An arginine on a helix of bacterial adenosylmethionine decarboxylase draws hydrogen bonds from both CDR1 and CDR3 of the starting nanobody. All structures and effects described here are predicted, and no binding measurements are involved.

Target: MREKCRVETRRRQVVVRHLAAKLMGCPPTLLNDPDAVSSVLDRVTEVVQMTFLERVSHRFSPQGVSVVYLLAESHIAVHTWPECGMVDIEIVTCNPESDVMAGLQEAMRLFSASECDHRVWVFTHDY

Starting binder: QVQLVESGGGSVQAGGSLRLSCAASGVLVSDASLGWFRQAPGKQREFVAAITSIGGRTYYADSVKGRFTITRDNAKNTMYLQMDSLKPEDTAVYYCNAIVQRSPTFLRLYWGQGTQVTVSS

Folding the sequences together gives this model.
């Protein structure tokens, strides 16, 4: 399988991409169902071409879900706020072939988001 | 300047069909994730269908699966929603949208103005 990080180009290098996004206008029913949220993360993992290892999930009282996928390339995490139709998502990868923007687009469609605010951070470490 | 213009809405009897069009300018439909949402009076806007630029994958809300079909015509730069077996519950203003990647780290949503669909029982 793919290693957690890939060595880039002509030198030994670690490049880690972080996408963080707030999805808004999401229908609340999906957001309070840990299985539905996990199904979204299954599809996002496939789109970003990362390898599933483990998941943890938690359903909060009175509502809200957190699901975190540990992946060989790093992780995807989702936290939901059904009360305001909001989803917080992080996609983190060290694999240059993982298209985090495609992952964000997939999440927006599967959570039926009508608005999105996002940031991408990239950092590089030579060794 | 991305613009999206819906057309094809109207009134139809239950069981009938309509085809909505979303003509795009300022973006190629082949480069965008395109979608349809709808909003009925007194309800929140809800997802209907989408087609992605990458892989051409289609998505449908459970309430429309098997009845609605989203397609894309790259030559006409237009997306369509074929709506068959229409029900009164499908009555809404239908909006198209586009998710467009503007740079390697930035995307933006664009919305059309909407077209009314009315299904009489």
């Amino acid at each position: 399988m793919r290693e957690k990080c890939r060595v880039e180009t002509r030198r030994r290098q670690v490049v880690v991409r972080h996408l963080a996004a707030k999805l808004m206008g999401c229908p609340p029913t999906l957001l309070n169902d840990p299985d539905a949220v996990s199904s979204v993360l299954d599809r996002v993992t496939e789109v970003v071409q990362m390898t599933f290892l483990e998941r943890v999930s938690h359903r909060f009282s009175p509502q809200g879900v957190s699901v975190v996928y540990l992946l060989a390339e790093s992780h995807i995490a989702v936290h939901t706020w059904p009360e305001c139709g909001m989803v917080d998502i992080e996609i983190v990868t060290c694999n240059p072939e993982s298209d985090v923007m495609a992952g964000l687009q997939e999440a927006m469609r599967l959570f039926s988001a009508s608005e999105c605010d996002h940031r991408v951070w990239v950092f590089t470490h030579d060794y | 300047q991305v613009q999206l213009v819906e057309s094809g809405g109207g009134s139809v009897q239950a069981g009938g069909s309509l085809r909505l069009s979303c003509a795009a300018s300022g973006v190629l439909v082949s480069d965008a994730s395109l979608g349809w949402f709808r909003q009925a009076p007194g309800k929140q806007r809800e997802f209907v269908a989408a087609i992605t630029s990458i892989g051409g994958r289609t998505y449908y809300a459970d309430s429309v699966k098997g009845r609605f079909t989203i397609t894309r015509d790259n030559a006409k730069n237009t997306m369509y929603l074929q709506m068959d077996s229409l029900k009164p519950e499908d009555t809404a203003v239908y909006y198209c949208n586009a998710i467009v990647q503007r740079s390697p780290t930035f995307l933006r949503l664009y919305w059309g103005q909407g077209t009314q669909v009315t299904v009489s029982s």

Numbering runs sequentially along each chain, without an antibody scheme. The arginine is target R109, held by binder S33 and N97. Binder I99, L107 and L109 lie against nearby target M108, and CDR3 also reaches H118 on a target strand. Each variant is made from, and compared with, the best design so far, called the working design.

True or false: G35E+L109K is predicted to cost the binder some of its binding.

Result: True, by a large margin. Binder G35 in CDR1 grazes target R109, while binder L109 in CDR3 rests on target M108 and S114. The variant has no reliable pose. Glutamate may crowd the glycine's space, or lysine may suit the methionine surface poorly, but the two cannot be separated.

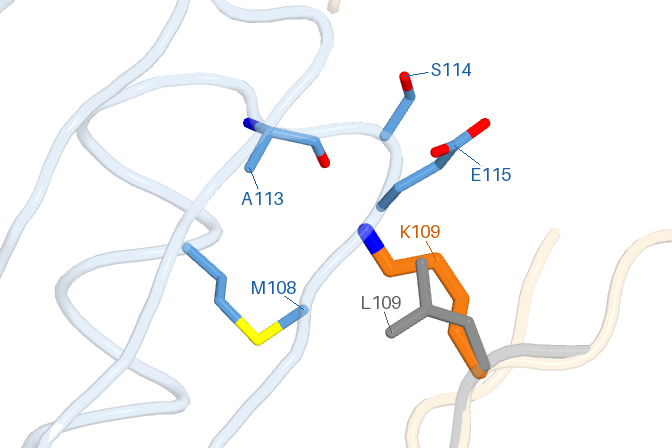
L109K overlaid near target M108 and S114, with the old side chain gray, the new one orange and target residues blue. Throughout, dashed lines are the polar contacts of just the one model drawn; the discussion ignores those that don't recur across predictions.

Classify the predicted effect of S33Q+L107N on affinity: enhancing, neutral or detrimental?

Result: Strongly detrimental. Binder S33 hydrogen-bonds to target R109, and binder L107 nestles among target M101, L104, M108 and H118. No dependable placement emerges after the edits. A polar asparagine probably fits that oily patch badly, though the longer glutamine may share the blame.

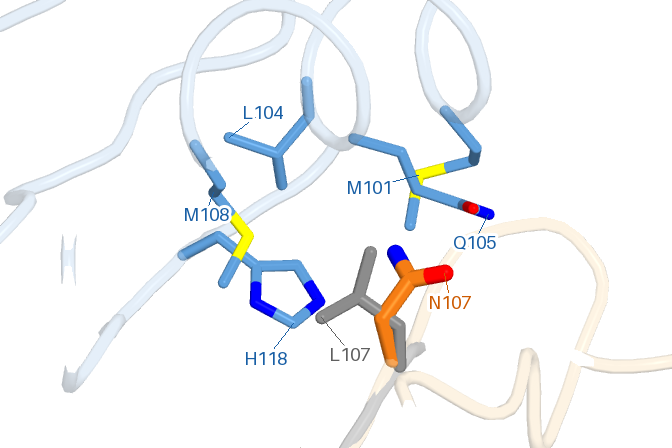
L107N overlaid near target M101, L104, M108 and H118.

Does R108A help or hurt predicted binding?

Result: It helps greatly, and this variant becomes the working design. The CDR3 arginine has no lasting target contact, and alanine only brushes target M108, S114 and E115. Yet the pose shifts: binder S33 gains a hydrogen bond to target Q105, and framework F37 moves from target S112 onto R109 and L110. Binder Y59 loses its bond to target E106, and binder T105 leaves target V120. Removing a long, charged side chain plausibly lets the binder seat better.

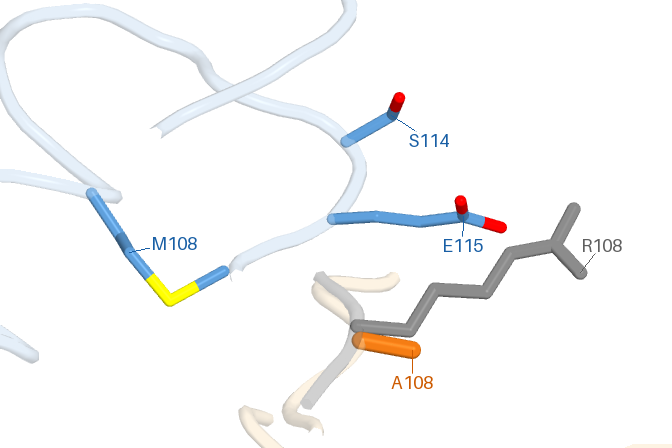
R108A overlaid near target M108, S114 and E115.

True or false: T52R would weaken binding in the model.

Result: True, and the loss is large. In CDR2, threonine grazes target A102, whereas arginine skims target V47 and Q105 without a firm bond. Binder F47 comes off target E106, and binder N97 stops packing against target R109, although a like-charge pairing of binder D62 and target E46 also goes. In this background, arginine appears to disturb the fit without finding a partner.

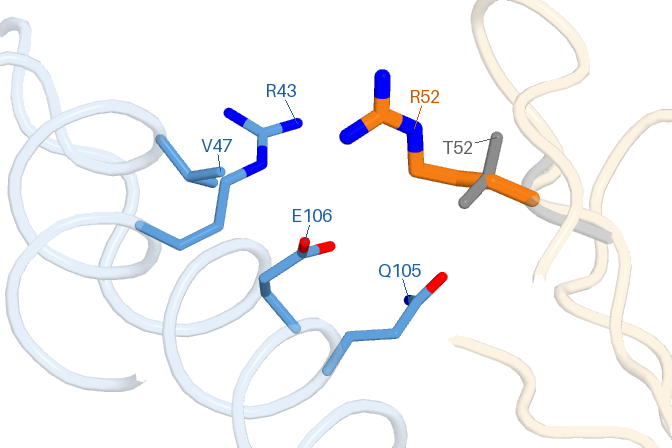
T52R overlaid near target V47 and Q105.

Is L34W+R57T+I99T expected to be enhancing, neutral or detrimental?

Result: Detrimental, and severely so. Binder position 34 just reaches target R109 with either side chain, and position 57 loses its faint contact with target Q49, E97 and D99. Binder I99 spans target Q105, M108 and R109, but threonine keeps only Q105. That lost hydrophobic cover is a likely cause, though no edit is isolated.

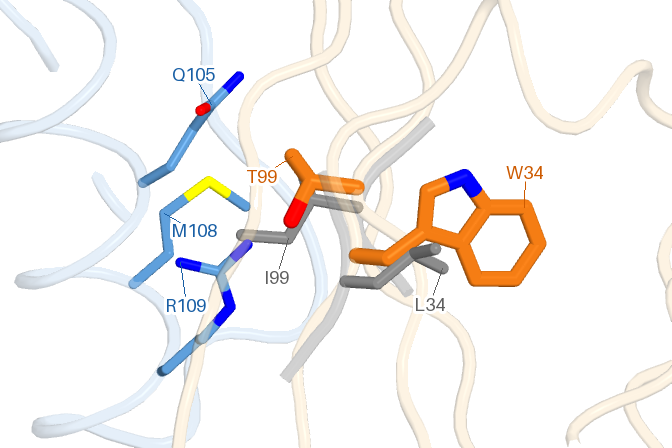
I99T and L34W with target Q105, M108 and R109.

Would T52R+I54V help or hurt computed binding?

Result: It hurts badly, leaving no trustworthy pose. Before the edits, binder T52 lightly meets target A102, and its CDR2 neighbor I54 has no stable contact. Shortening position 54 evidently does not offset the arginine.

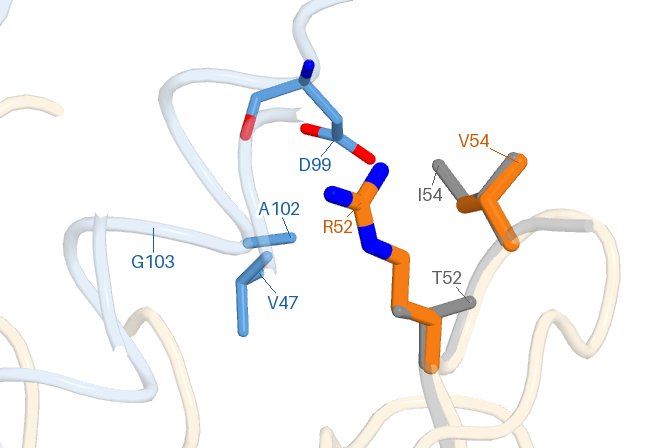
T52R and I54V overlaid near target V47, D99 and A102.

True or false: L34Y+F106W+L107I carries a predicted binding penalty.

Result: True, binding is predicted to fall. Binder Y34 remains at the fringe of target R109. Tryptophan at binder 106 keeps target M24, E115 and D117 and adds a hydrogen bond to E115, but loses packing on C116. Isoleucine at 107 retains the backbone bond to target C116 while losing H118. Binder T105 also gains a bond to target D117, so the added bonds perhaps fail to repay the lost packing.

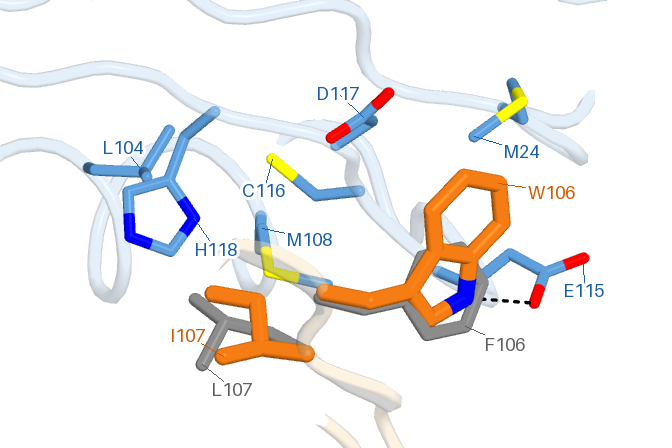
L107I and F106W with target M24, M108 and E115 to H118.

How would you class the modelled effect of F106I: enhancing, neutral or detrimental?

Result: Sharply detrimental. The CDR3 phenylalanine lies across target M24, E115, C116 and D117, and with isoleucine the complex cannot be placed with confidence. This working design seems to depend on the ring's broad contact.

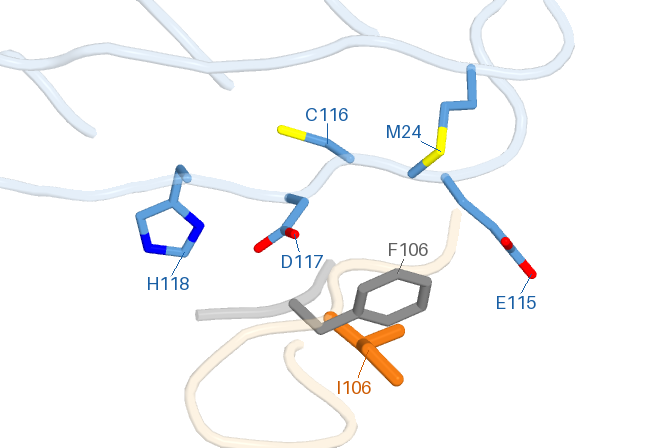
F106I overlaid near target M24, E115, C116 and D117.

Does S33G+S53L help or hurt, according to the prediction?

Result: Neither, so the working design stands. Glycine gives up binder S33's hydrogen bonds to target Q105 and R109. Binder position 53, previously without a steady contact, now makes a backbone bond to target Q105, while binder K65 loses its salt bridge to target E46. The gain and losses may roughly cancel.

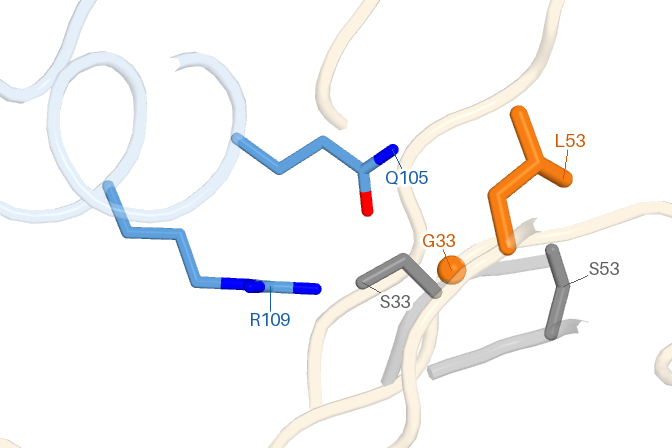
S33G and S53L with target Q105 and R109.

True or false: T52Y would cost the binder some predicted affinity.

Result: False; predicted binding is about the same, and the edit is not adopted. Where threonine grazes target A102, tyrosine packs against V47 and A102 and hydrogen-bonds to E106. A large side chain can therefore fit here, but the contacts do not explain why it brings no gain.

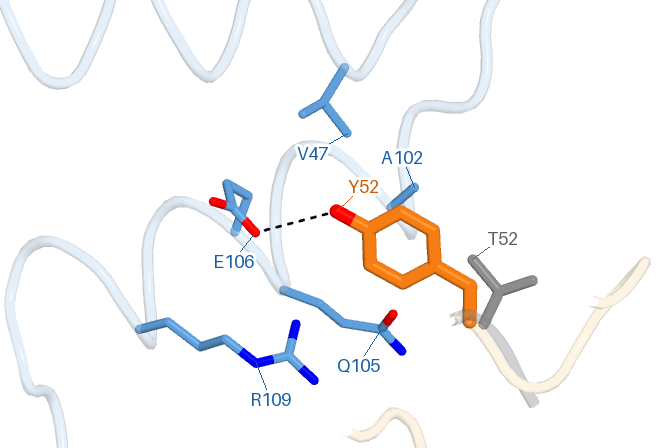
T52Y with target V47, A102 and E106.

Classify the computed effect of P104I: enhancing, neutral or detrimental?

Result: Detrimental. Both CDR3 side chains only skim target H118, and binder T105 even gains a hydrogen bond to target D117 and packing on H118. The contacts do not account for the loss. Proline restricts the backbone, so it may help hold the loop in shape.

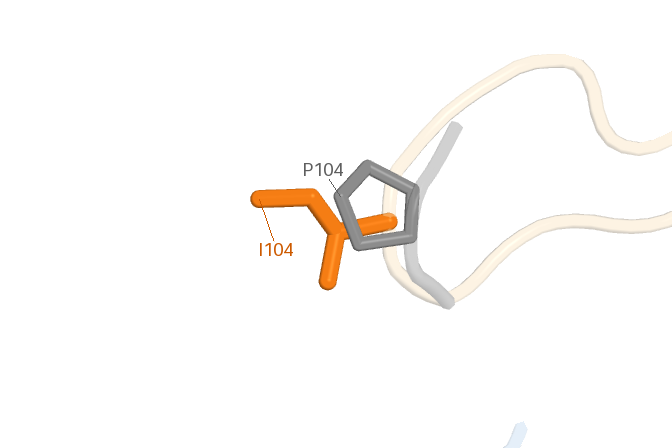
P104I, with no target residue close enough to draw.

Is G35A+L107V predicted to help or hurt?

Result: It hurts greatly, and no convincing pose remains. Binder G35 borders target R109, while binder L107 fits against target L104, M108, C116 and H118. Valine may be too short for that patch, or alanine too bulky for the glycine's place.

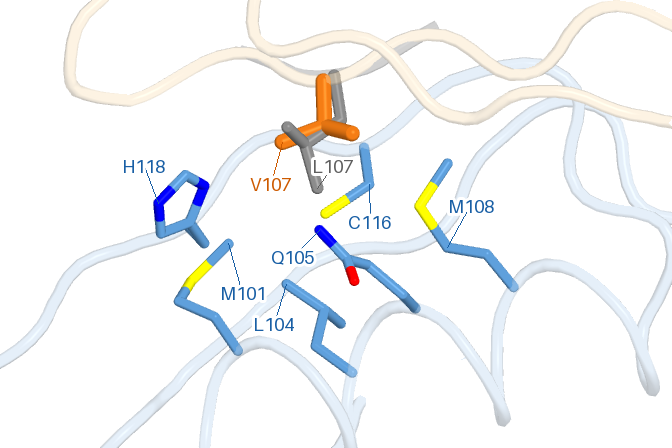
L107V overlaid near target L104, M108, C116 and H118.

True or false: S33D+T52R+F106I would reduce modelled binding.

Result: False; it gains predicted binding and becomes the working design. Binder D33 packs against and hydrogen-bonds to target Q105, keeping only the backbone bond to R109. Binder R52 now forms a salt bridge with target D99, bonds to Q105 and rests on A102. Binder I106 retains just target D117, to which binder T105 gains a bond, and binder R57 bonds to the backbone of target E97.

T52R and F106I each do badly alone, so their effects depend on context. Aspartate may help orient the arginine toward an acidic partner, but S33D is never tried by itself.

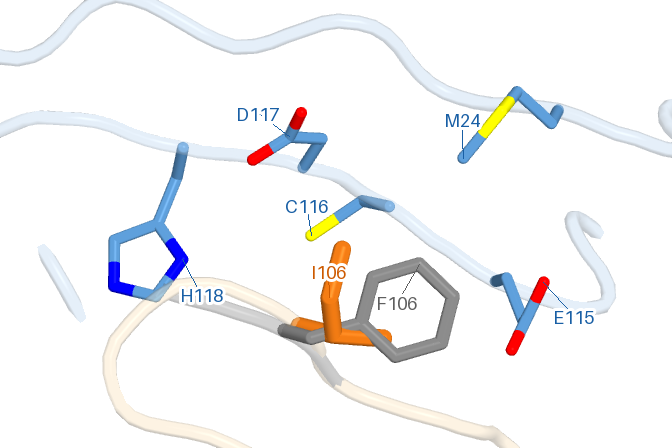
F106I with target M24, E115, C116 and D117.

Is the predicted effect of N97L+L109V enhancing, neutral or detrimental?

Result: Heavily detrimental. Leucine at binder 97 still packs against target R109 but cannot supply asparagine's hydrogen bond. Valine at binder 109 keeps target M108 and the backbone bond to S114, yet no longer reaches R109. Binder I99 also loses that arginine, and binder R52 loses its bond to target Q105. A looser hold on target R109 is the likely common thread.

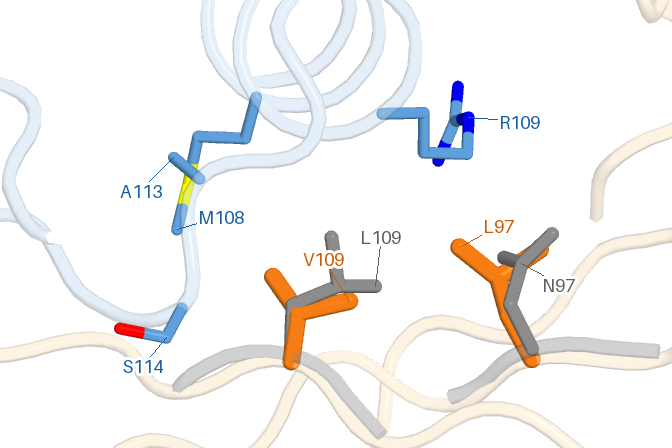
L109V and N97L with target M108, R109 and S114.

Does Y59W+R102I help or hurt the expected affinity?

Result: It helps, and both edits are kept. In CDR2, tryptophan preserves tyrosine's packing on target V47 and A102 but drops its hydrogen bond to D99. In CDR3, isoleucine brushes target E115, replacing an arginine with no lasting contact. Binder R57 switches from the backbone of target E97 to that of V47, and binder R52 loses its bond to target Q105. The broader ring or the removed charge could be responsible.

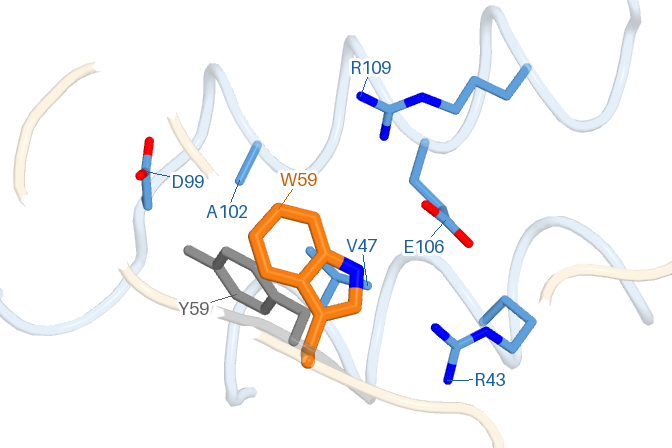
Y59W with target V47, D99 and A102.

This last variant is the best overall. It carries S33D, T52R, Y59W, R102I, F106I and R108A, has a confidently modelled interface, and is predicted to bind far better than the start.

Final binder: QVQLVESGGGSVQAGGSLRLSCAASGVLVSDADLGWFRQAPGKQREFVAAIRSIGGRTWYADSVKGRFTITRDNAKNTMYLQMDSLKPEDTAVYYCNAIVQISPTILALYWGQGTQVTVSS

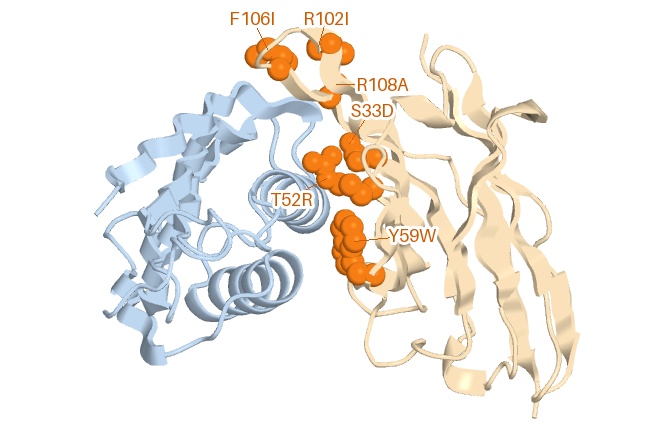
The whole final complex, with the target pale blue, the binder pale orange and the side chains that differ from the start as orange spheres.

The predictions favor a binder that surrounds target M108 and R109 while pairing its CDR3 backbone with the strand at target S114, C116 and H118. That means hydrophobic side chains with enough reach at binder 99, 107 and 109 (isoleucine, leucine and leucine), a hydrogen-bonding asparagine at 97 and a phenylalanine at 37. They also favor alanine over arginine at binder 108, and proline over isoleucine at 104.

On the CDR2 side, they favor an aromatic ring at binder 59 over target V47 and A102. Arginine at binder 52 can pair with target D99, but succeeds only in the company of D33 and I106.

Variants that shorten binder 99, 107 or 109, make them polar, or enlarge G35 all fare poorly, although each carries other edits too. The predictions argue against those changes, and against assuming that an extra hydrogen bond means a better design.